# Fitting a nanobody to a charged helical surface

How can a binder bury nonpolar surface among charged side chains that are costly to strip of water? This helical site on an Hpt domain-containing protein from Breoghania sp. poses that problem. All structures and binding effects here are computed, and none has been tested experimentally.

Target: MSQTEQATWNDLYETLRAKYLKAMPERLETLEAMLREIEHCEDPGLLREDLTFHAHKIVGSGKTYGFDAISAQARRLEDALRDFSLTLDEATRPAGALIKECRKVISSGPTG

Starting nanobody: EVQLVESGGGLVQAGGSLRLSCVASGIDVDDHYLAWYRQPPGNERDWVATILPHMPVYADSVKGRFTVSRDNAKNTLYLQMNSLEPEDTATYYCWDQDFNIWGQGTLVTVSS

Here is the predicted structure of the unmutated complex.
């Protein structure tokens, strides 16, 4: 791969990182909507599976785009959700820290 | 190239029903978080609903009246809108969270 091709790949990465950050408010809204369903859902087991999947995707995407704090908090949430000794309410408590990190990134922009 | 194309909008009387479609290409609708948003005239986009792997989640203002679903064979996301109110008047957009891709929108006008 030439230096010009490597520079092109680096520019694409920064573009994708900026797009990922731009969608963070909507991404956070999805998480908050799922958390609101805890009190009203008819099948908490299925909601737990969907929450686990959502947290898992955030772990991966956070690592991919260099948002390590987000990825770390998403990992804590995912680990709690996979711990079936915890109730759903207990397992979702780490979501607060994840939400806080997402909001911090939204307010700070790409470098924060 | 990833594209989302909404259709099915139109003019409908209050109390009526309408079904919107979002046809996806370049992604599989069962592998992505897809959502409906709407933009009322002169206002910002508002979240309407998101379809998760096992269940949808809805904004309070549409819960019980709107239903999201998908047809994996047609690679299409649907929004069934019942008991429409004039306040539902908006351009409706399909959104892919993973790539932050928006459709072009389809206009729904609800007359009293």
């Amino acid at each position: 791969m030439s230096q010009t091709e490597q520079a092109t790949w680096n520019d694409l990465y920064e573009t994708l990182r900026a797009k990922y950050l731009k969608a963070m408010p909507e991404r956070l809204e999805t998480l908050e909507a799922m958390l609101r369903e805890i009190e009203h859902c008819e099948d908490p087991g299925l909601l737990r599976e969907d929450l686990t999947f959502h947290a898992h995707k955030i772990v991966g995407s956070g690592k991919t785009y260099g948002f390590d704090a987000i990825s770390a908090q998403a990992r804590r949430l995912e680990d709690a959700l996979r711990d079936f000794s915890l109730t759903l309410d207990e397992a979702t408590r780490p979501a607060g820290a994840l939400i806080k990190e997402c909001r911090k990134v939204i307010s700070s922009g790409p470098t924060g | 190239e990833v594209q989302l194309v909404e259709s099915g909008g139109g003019l409908v009387q209050a109390g009526g029903s309408l079904r919107l479609s979002c046809v996806a290409s370049g992604i599989d609708v069962d592998d992505h978080y897809l959502a409906w948003y709407r933009q009322p005239p002169g206002n910002e986009r508002d979240w309407v609903a998101t379809i998760l792997p096992h269940m949808p989640v809805y904004a309070d203002s549409v819960k019980g009246r709107f239903t999201v679903s998908r047809d994996n064979a047609k690679n299409t996301l649907y929004l069934q809108m019942n008991s429409l109110e004039p306040e539902d008047t908006a351009t409706y957009y399909c959104w892919d969270q993973d790539f932050n891709i928006w459709g072009q929108g389809t206009l729904v006008t609800v007359s009293s």

Numbering is sequential along each chain, and mutations always belong to the binder. Each design is built on and compared with the best design so far, initially the starting nanobody.

## Design 1

Q: Imagine adding L52M, P53N, H54K and Q97S. How would affinity compare?

A: Predicted affinity is comparable, so none is kept. In CDR2, K54 gains a salt bridge to target E49 and N53 a hydrogen bond to target D50. In CDR3, the shorter S97 loses a hydrogen bond to target T30. Gains and losses may cancel.

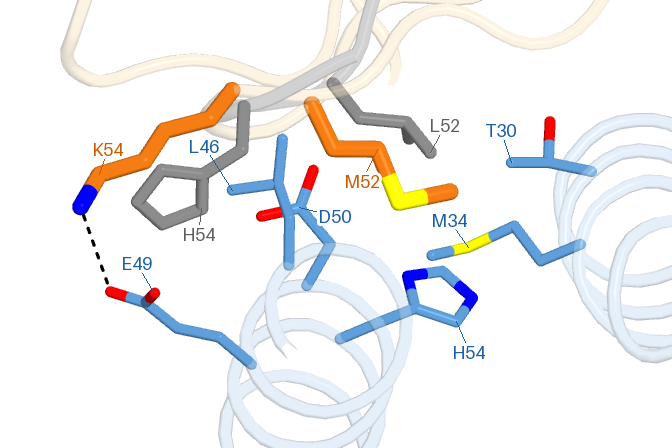
H54K and L52M near target M34, E49 and D50, with old side chains gray, new ones orange and target residues blue. Dashes in these pictures mark polar contacts in a single prediction; some don't hold up in repeat predictions, and the text doesn't count them.

## Design 2

Q: True or false: H54K alone would boost affinity.

A: False; predicted affinity falls. Binder H54 packs against target L46, E49 and D50 and hydrogen-bonds to D50. With lysine, no reliable pose emerges, suggesting that its tolerance in design 1 depends on the accompanying mutations.

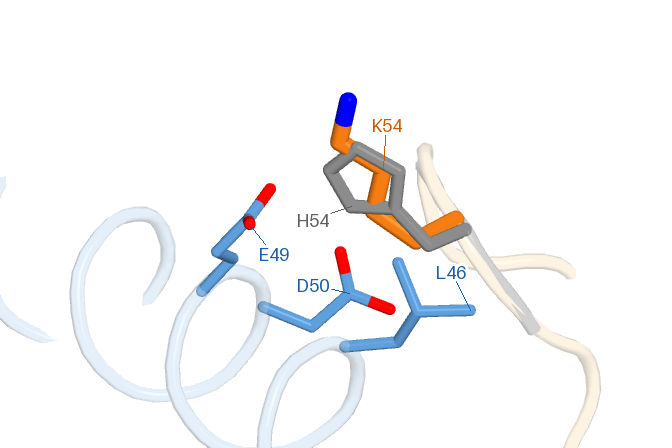
H54K beside target L46, E49 and D50.

## Design 3

Q: Does the V57L variant bind less well?

A: No, it is predicted to bind far better, and V57L is kept. This CDR2 residue retains target A33 and E37 and now reaches M34, probably burying more nonpolar surface. Binder Q97 also gains a hydrogen bond to target H54.

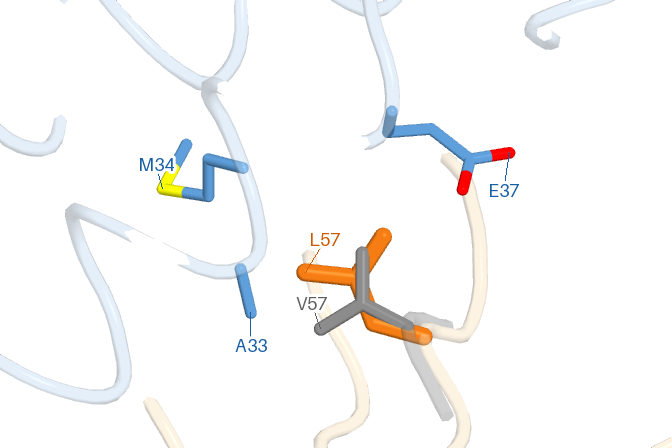
V57L beside target A33, M34 and E37.

## Design 4

Q: Will the target be bound less tightly after Q97N?

A: Yes, less tightly in the model. Glutamine hydrogen-bonds to target R27, T30 and H54. Asparagine, one carbon shorter, only grazes R27 and apparently cannot span the gap in this setting.

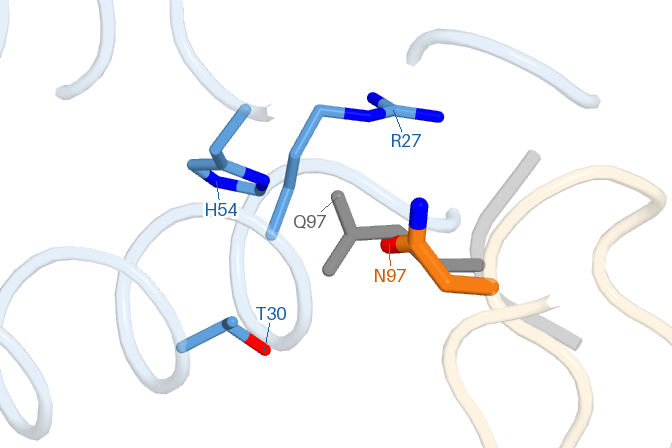
Q97N beside target R27, T30 and H54.

## Design 5

Q: Could you tell me whether D31Q, L52I, L57Y and I101N together improve or spoil binding?

A: They greatly spoil predicted binding. Y57 trades target A33 for L47 and a hydrogen bond to D50, while N101 bonds to target K19. However, binder residues 31, 33 and 97 lose hydrogen bonds to target K57, D50 and H54 respectively. No single mutation can be blamed.

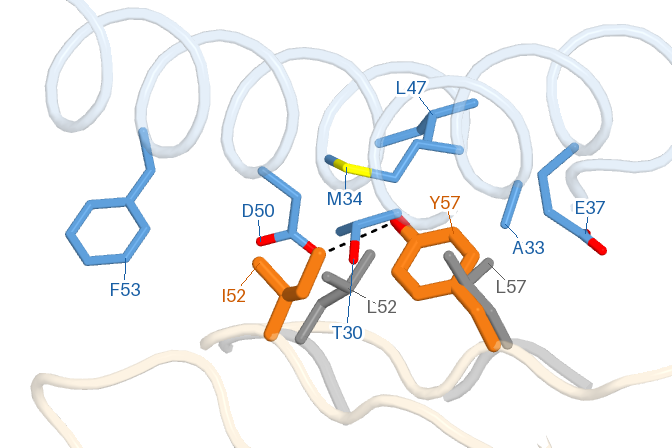
L57Y and L52I near target A33, M34, L47 and D50.

## Design 6

Q: Imagine adding Y33L, L52F and L57F. How would affinity compare?

A: Predicted affinity is far lower, with no dependable pose. The CDR1 ring that lies against target T30, F53, H54 and K57 is gone, and two bulky rings replace leucines beside target M34. Lost packing and crowding are both possible causes.

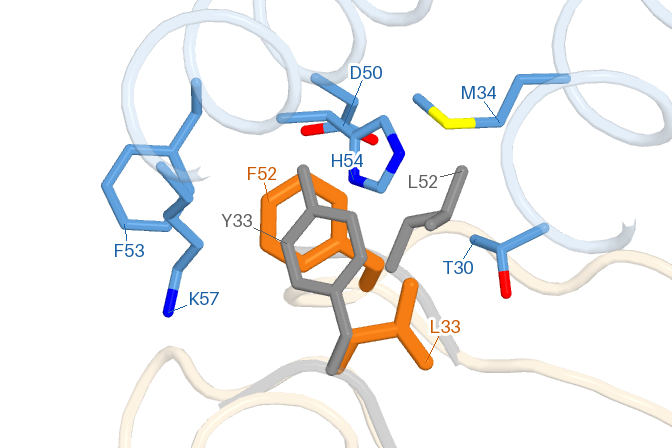
Y33L and L52F laid onto the earlier pose, near target T30, M34, F53 and H54.

## Design 7

Q: True or false: D31Y, Y33M, H54D and F99W would boost affinity.

A: False; predicted affinity drops steeply, and the pose is uncertain. Binder D54 could be repelled by target E49 and D50, and M33 gives up tyrosine's ring and hydroxyl, but these effects cannot be separated.

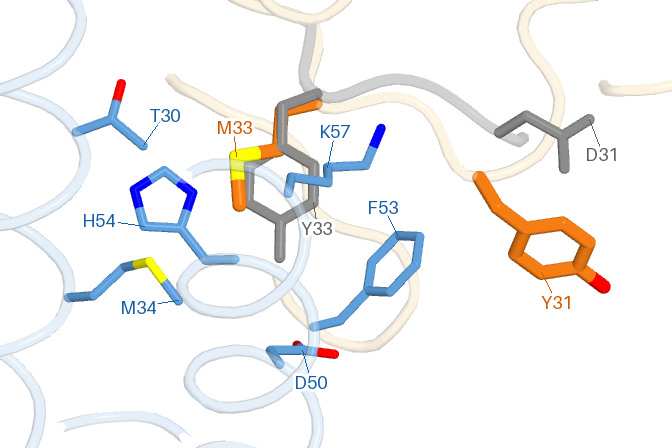
Y33M and D31Y laid onto the earlier pose, near target F53, H54 and K57.

## Design 8

Q: Does the variant with Y33G, L52T, P53T and L57F bind less well?

A: Yes, far less well by prediction. F57 adds target L47 and T52 hydrogen-bonds to target D50, but G33 holds none of tyrosine's contacts. Emptying that central position plausibly outweighs the gains.

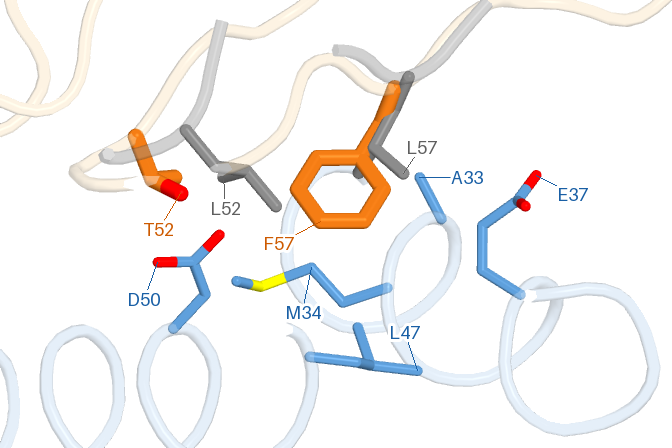
L57F and L52T near target M34, L47 and D50.

## Design 9

Q: Will the target be bound less tightly after Y33F, P53L and N100D?

A: No, more tightly in the model, and all three are kept. F33 gives up hydrogen bonds to the target backbone but adds packing on target M34 and D50. Binder L53 packs on target F53 and offers D50 a backbone hydrogen bond, which proline cannot donate. D100 rests against target K19 and A23. The credit belongs to the set.

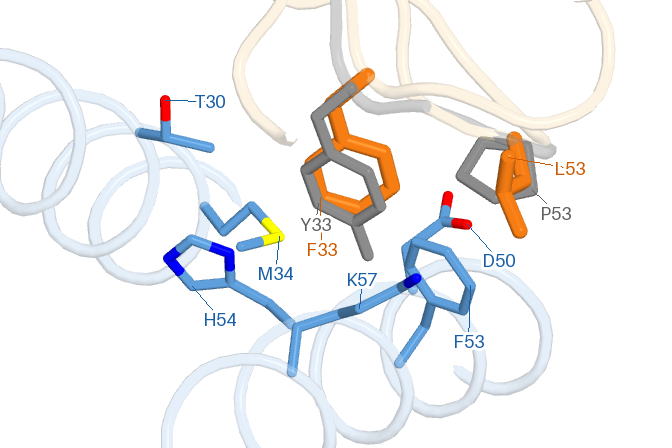
Y33F and P53L near target M34, D50, F53 and H54.

## Design 10

Q: Please tell me whether D31E, L52G, M55V and Q97N improve or spoil binding.

A: They improve predicted binding, and all four are kept. V55 preserves packing on target L46 and L47 and adds a backbone hydrogen bond to D50. G52 sheds packing, perhaps letting CDR2 settle differently, while E31 remains peripheral. Unlike in design 4, N97 reaches target T30 and H54, so its fit seems to depend on context.

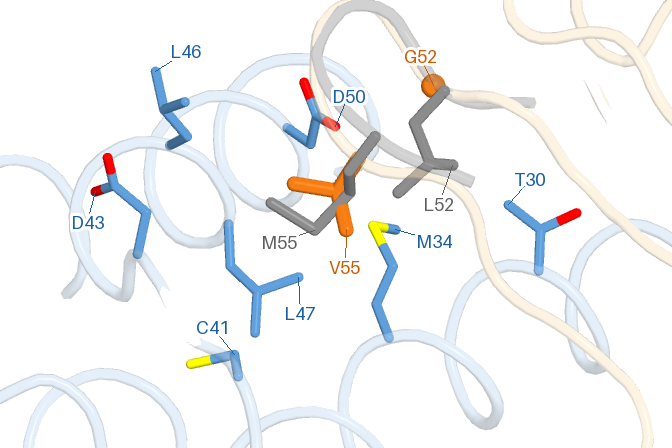
M55V and L52G near target M34, L46, L47 and D50.

## Design 11

Q: Imagine adding F33L, L53I and L57N. How would affinity compare?

A: Predicted affinity is much lower. I53 preserves leucine's contacts, but L33 loses target T30 and D50, and N57 retains only target A33. Binder N97 also loses both hydrogen bonds. Thinner packing at two positions may explain the drop.

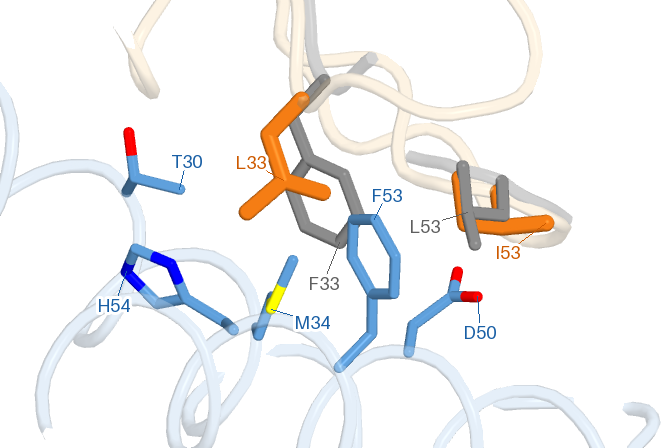
F33L and L53I near target T30, D50 and F53.

## Design 12

Q: True or false: L53I, L57I and I101W would boost affinity.

A: False; predicted affinity goes down. Both isoleucines keep the leucines' partners, and W101 only brushes target K19, as before. Binder N97 loses its bond to target H54 while D98 gains a salt bridge to target K57, so the contacts offer no clear explanation.

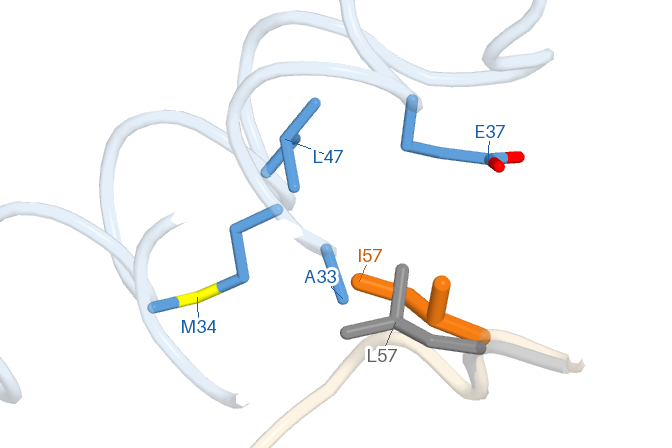
L57I beside target A33, M34, E37 and L47.

## Design 13

Q: Does the L57N variant bind less well?

A: Yes, it is predicted to bind less well. Asparagine still touches target A33 and M34 but loses E37, and binder N97 loses its bond to target H54. A small polar amide probably suits this nonpolar patch less than leucine does.

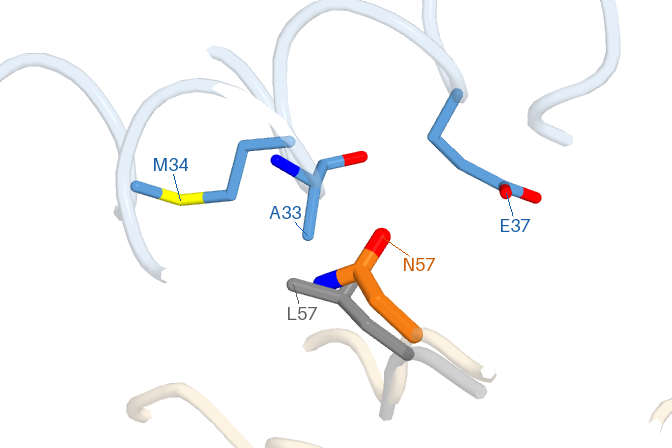
L57N beside target A33, M34 and E37.

## Design 14

Q: Will the target be bound less tightly after F33L, L57Y and W95Y?

A: No, about equally tightly in the model, and none is kept. L33 again loses target T30 and D50, but Y57 keeps leucine's partners, adds target L47 and hydrogen-bonds to D50, perhaps compensating. In CDR3, Y95 packs on target E26 as tryptophan does.

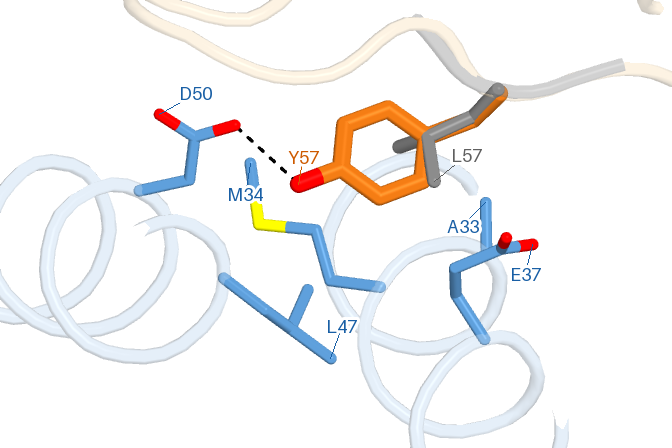
L57Y near target M34, L47 and D50.

## Design 15

Q: Could you tell me whether D98N improves or spoils binding?

A: It seems to do neither in the prediction, and is not kept. This CDR3 aspartate only skims target F53 and K57, while asparagine packs on K57. The negative charge apparently contributes little here.

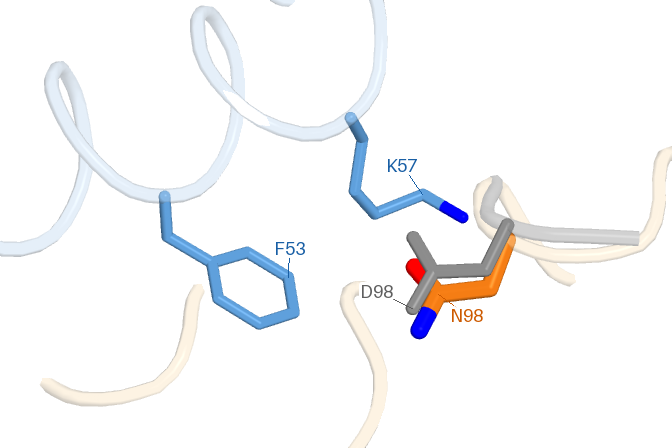
D98N beside target F53 and K57.

## Design 16

Q: Imagine adding only H54L. How would affinity compare?

A: Predicted affinity is lower. Leucine preserves packing on target L46, E49 and D50 but cannot make histidine's hydrogen bond to E49. Binder N97 also loses its bond to target H54. A polar ring seems better suited to this acidic edge.

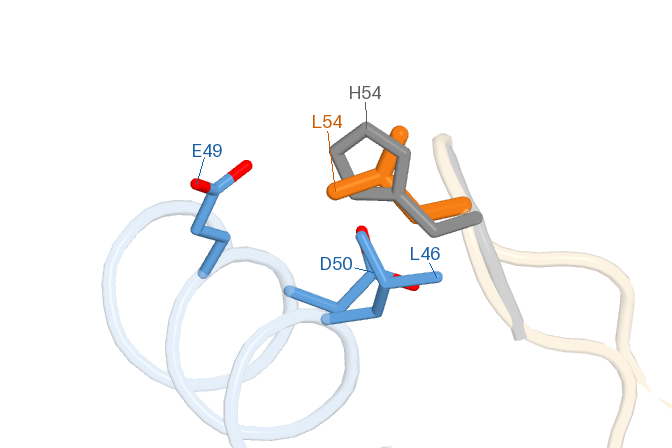
H54L beside target L46, E49 and D50.

## What the predictions favor

Design 10 is the best overall, with a confidently modelled interface and far better predicted binding than the start. It carries D31E, Y33F, L52G, P53L, M55V, V57L, Q97N and N100D.

Final nanobody: EVQLVESGGGLVQAGGSLRLSCVASGIDVDEHFLAWYRQPPGNERDWVATIGLHVPLYADSVKGRFTVSRDNAKNTLYLQMNSLEPEDTATYYCWDNDFDIWGQGTLVTVSS

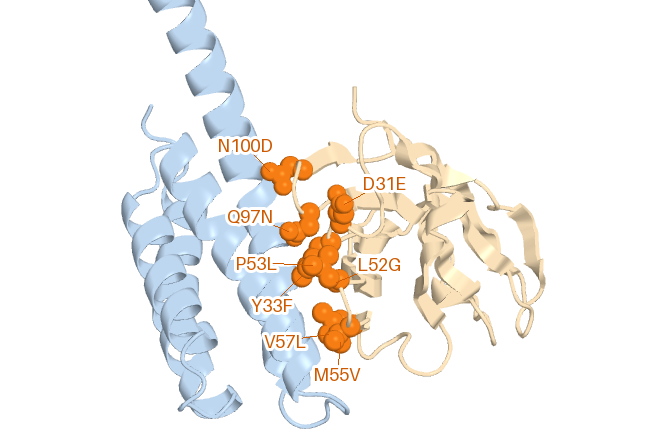
The final complex, with the target pale blue, the binder pale orange and the changed side chains as orange spheres.

The predictions favor leucine at binder position 57, covering target A33, M34 and E37, and an aromatic ring at binder 33, against target T30, F53 and H54. Tyrosine at 57 with leucine at 33 is tolerated in one combination.

Binder 54 favors histidine, which packs and hydrogen-bonds at target E49 and D50. Beside it, binder L53 and V55 cover target F53, L46 and L47 while their backbones bond to D50. An amide at binder 97 serves target T30 and H54, with the suitable length depending on context. Binder D100 forms a salt bridge with target R27, and binder Y37, W47, W95 and W102 supply aromatic packing around target E26, E29 and A33.

The predictions argue against asparagine at binder 57, lone lysine or leucine swaps at 54, and, less certainly, stripping the side chain from 33.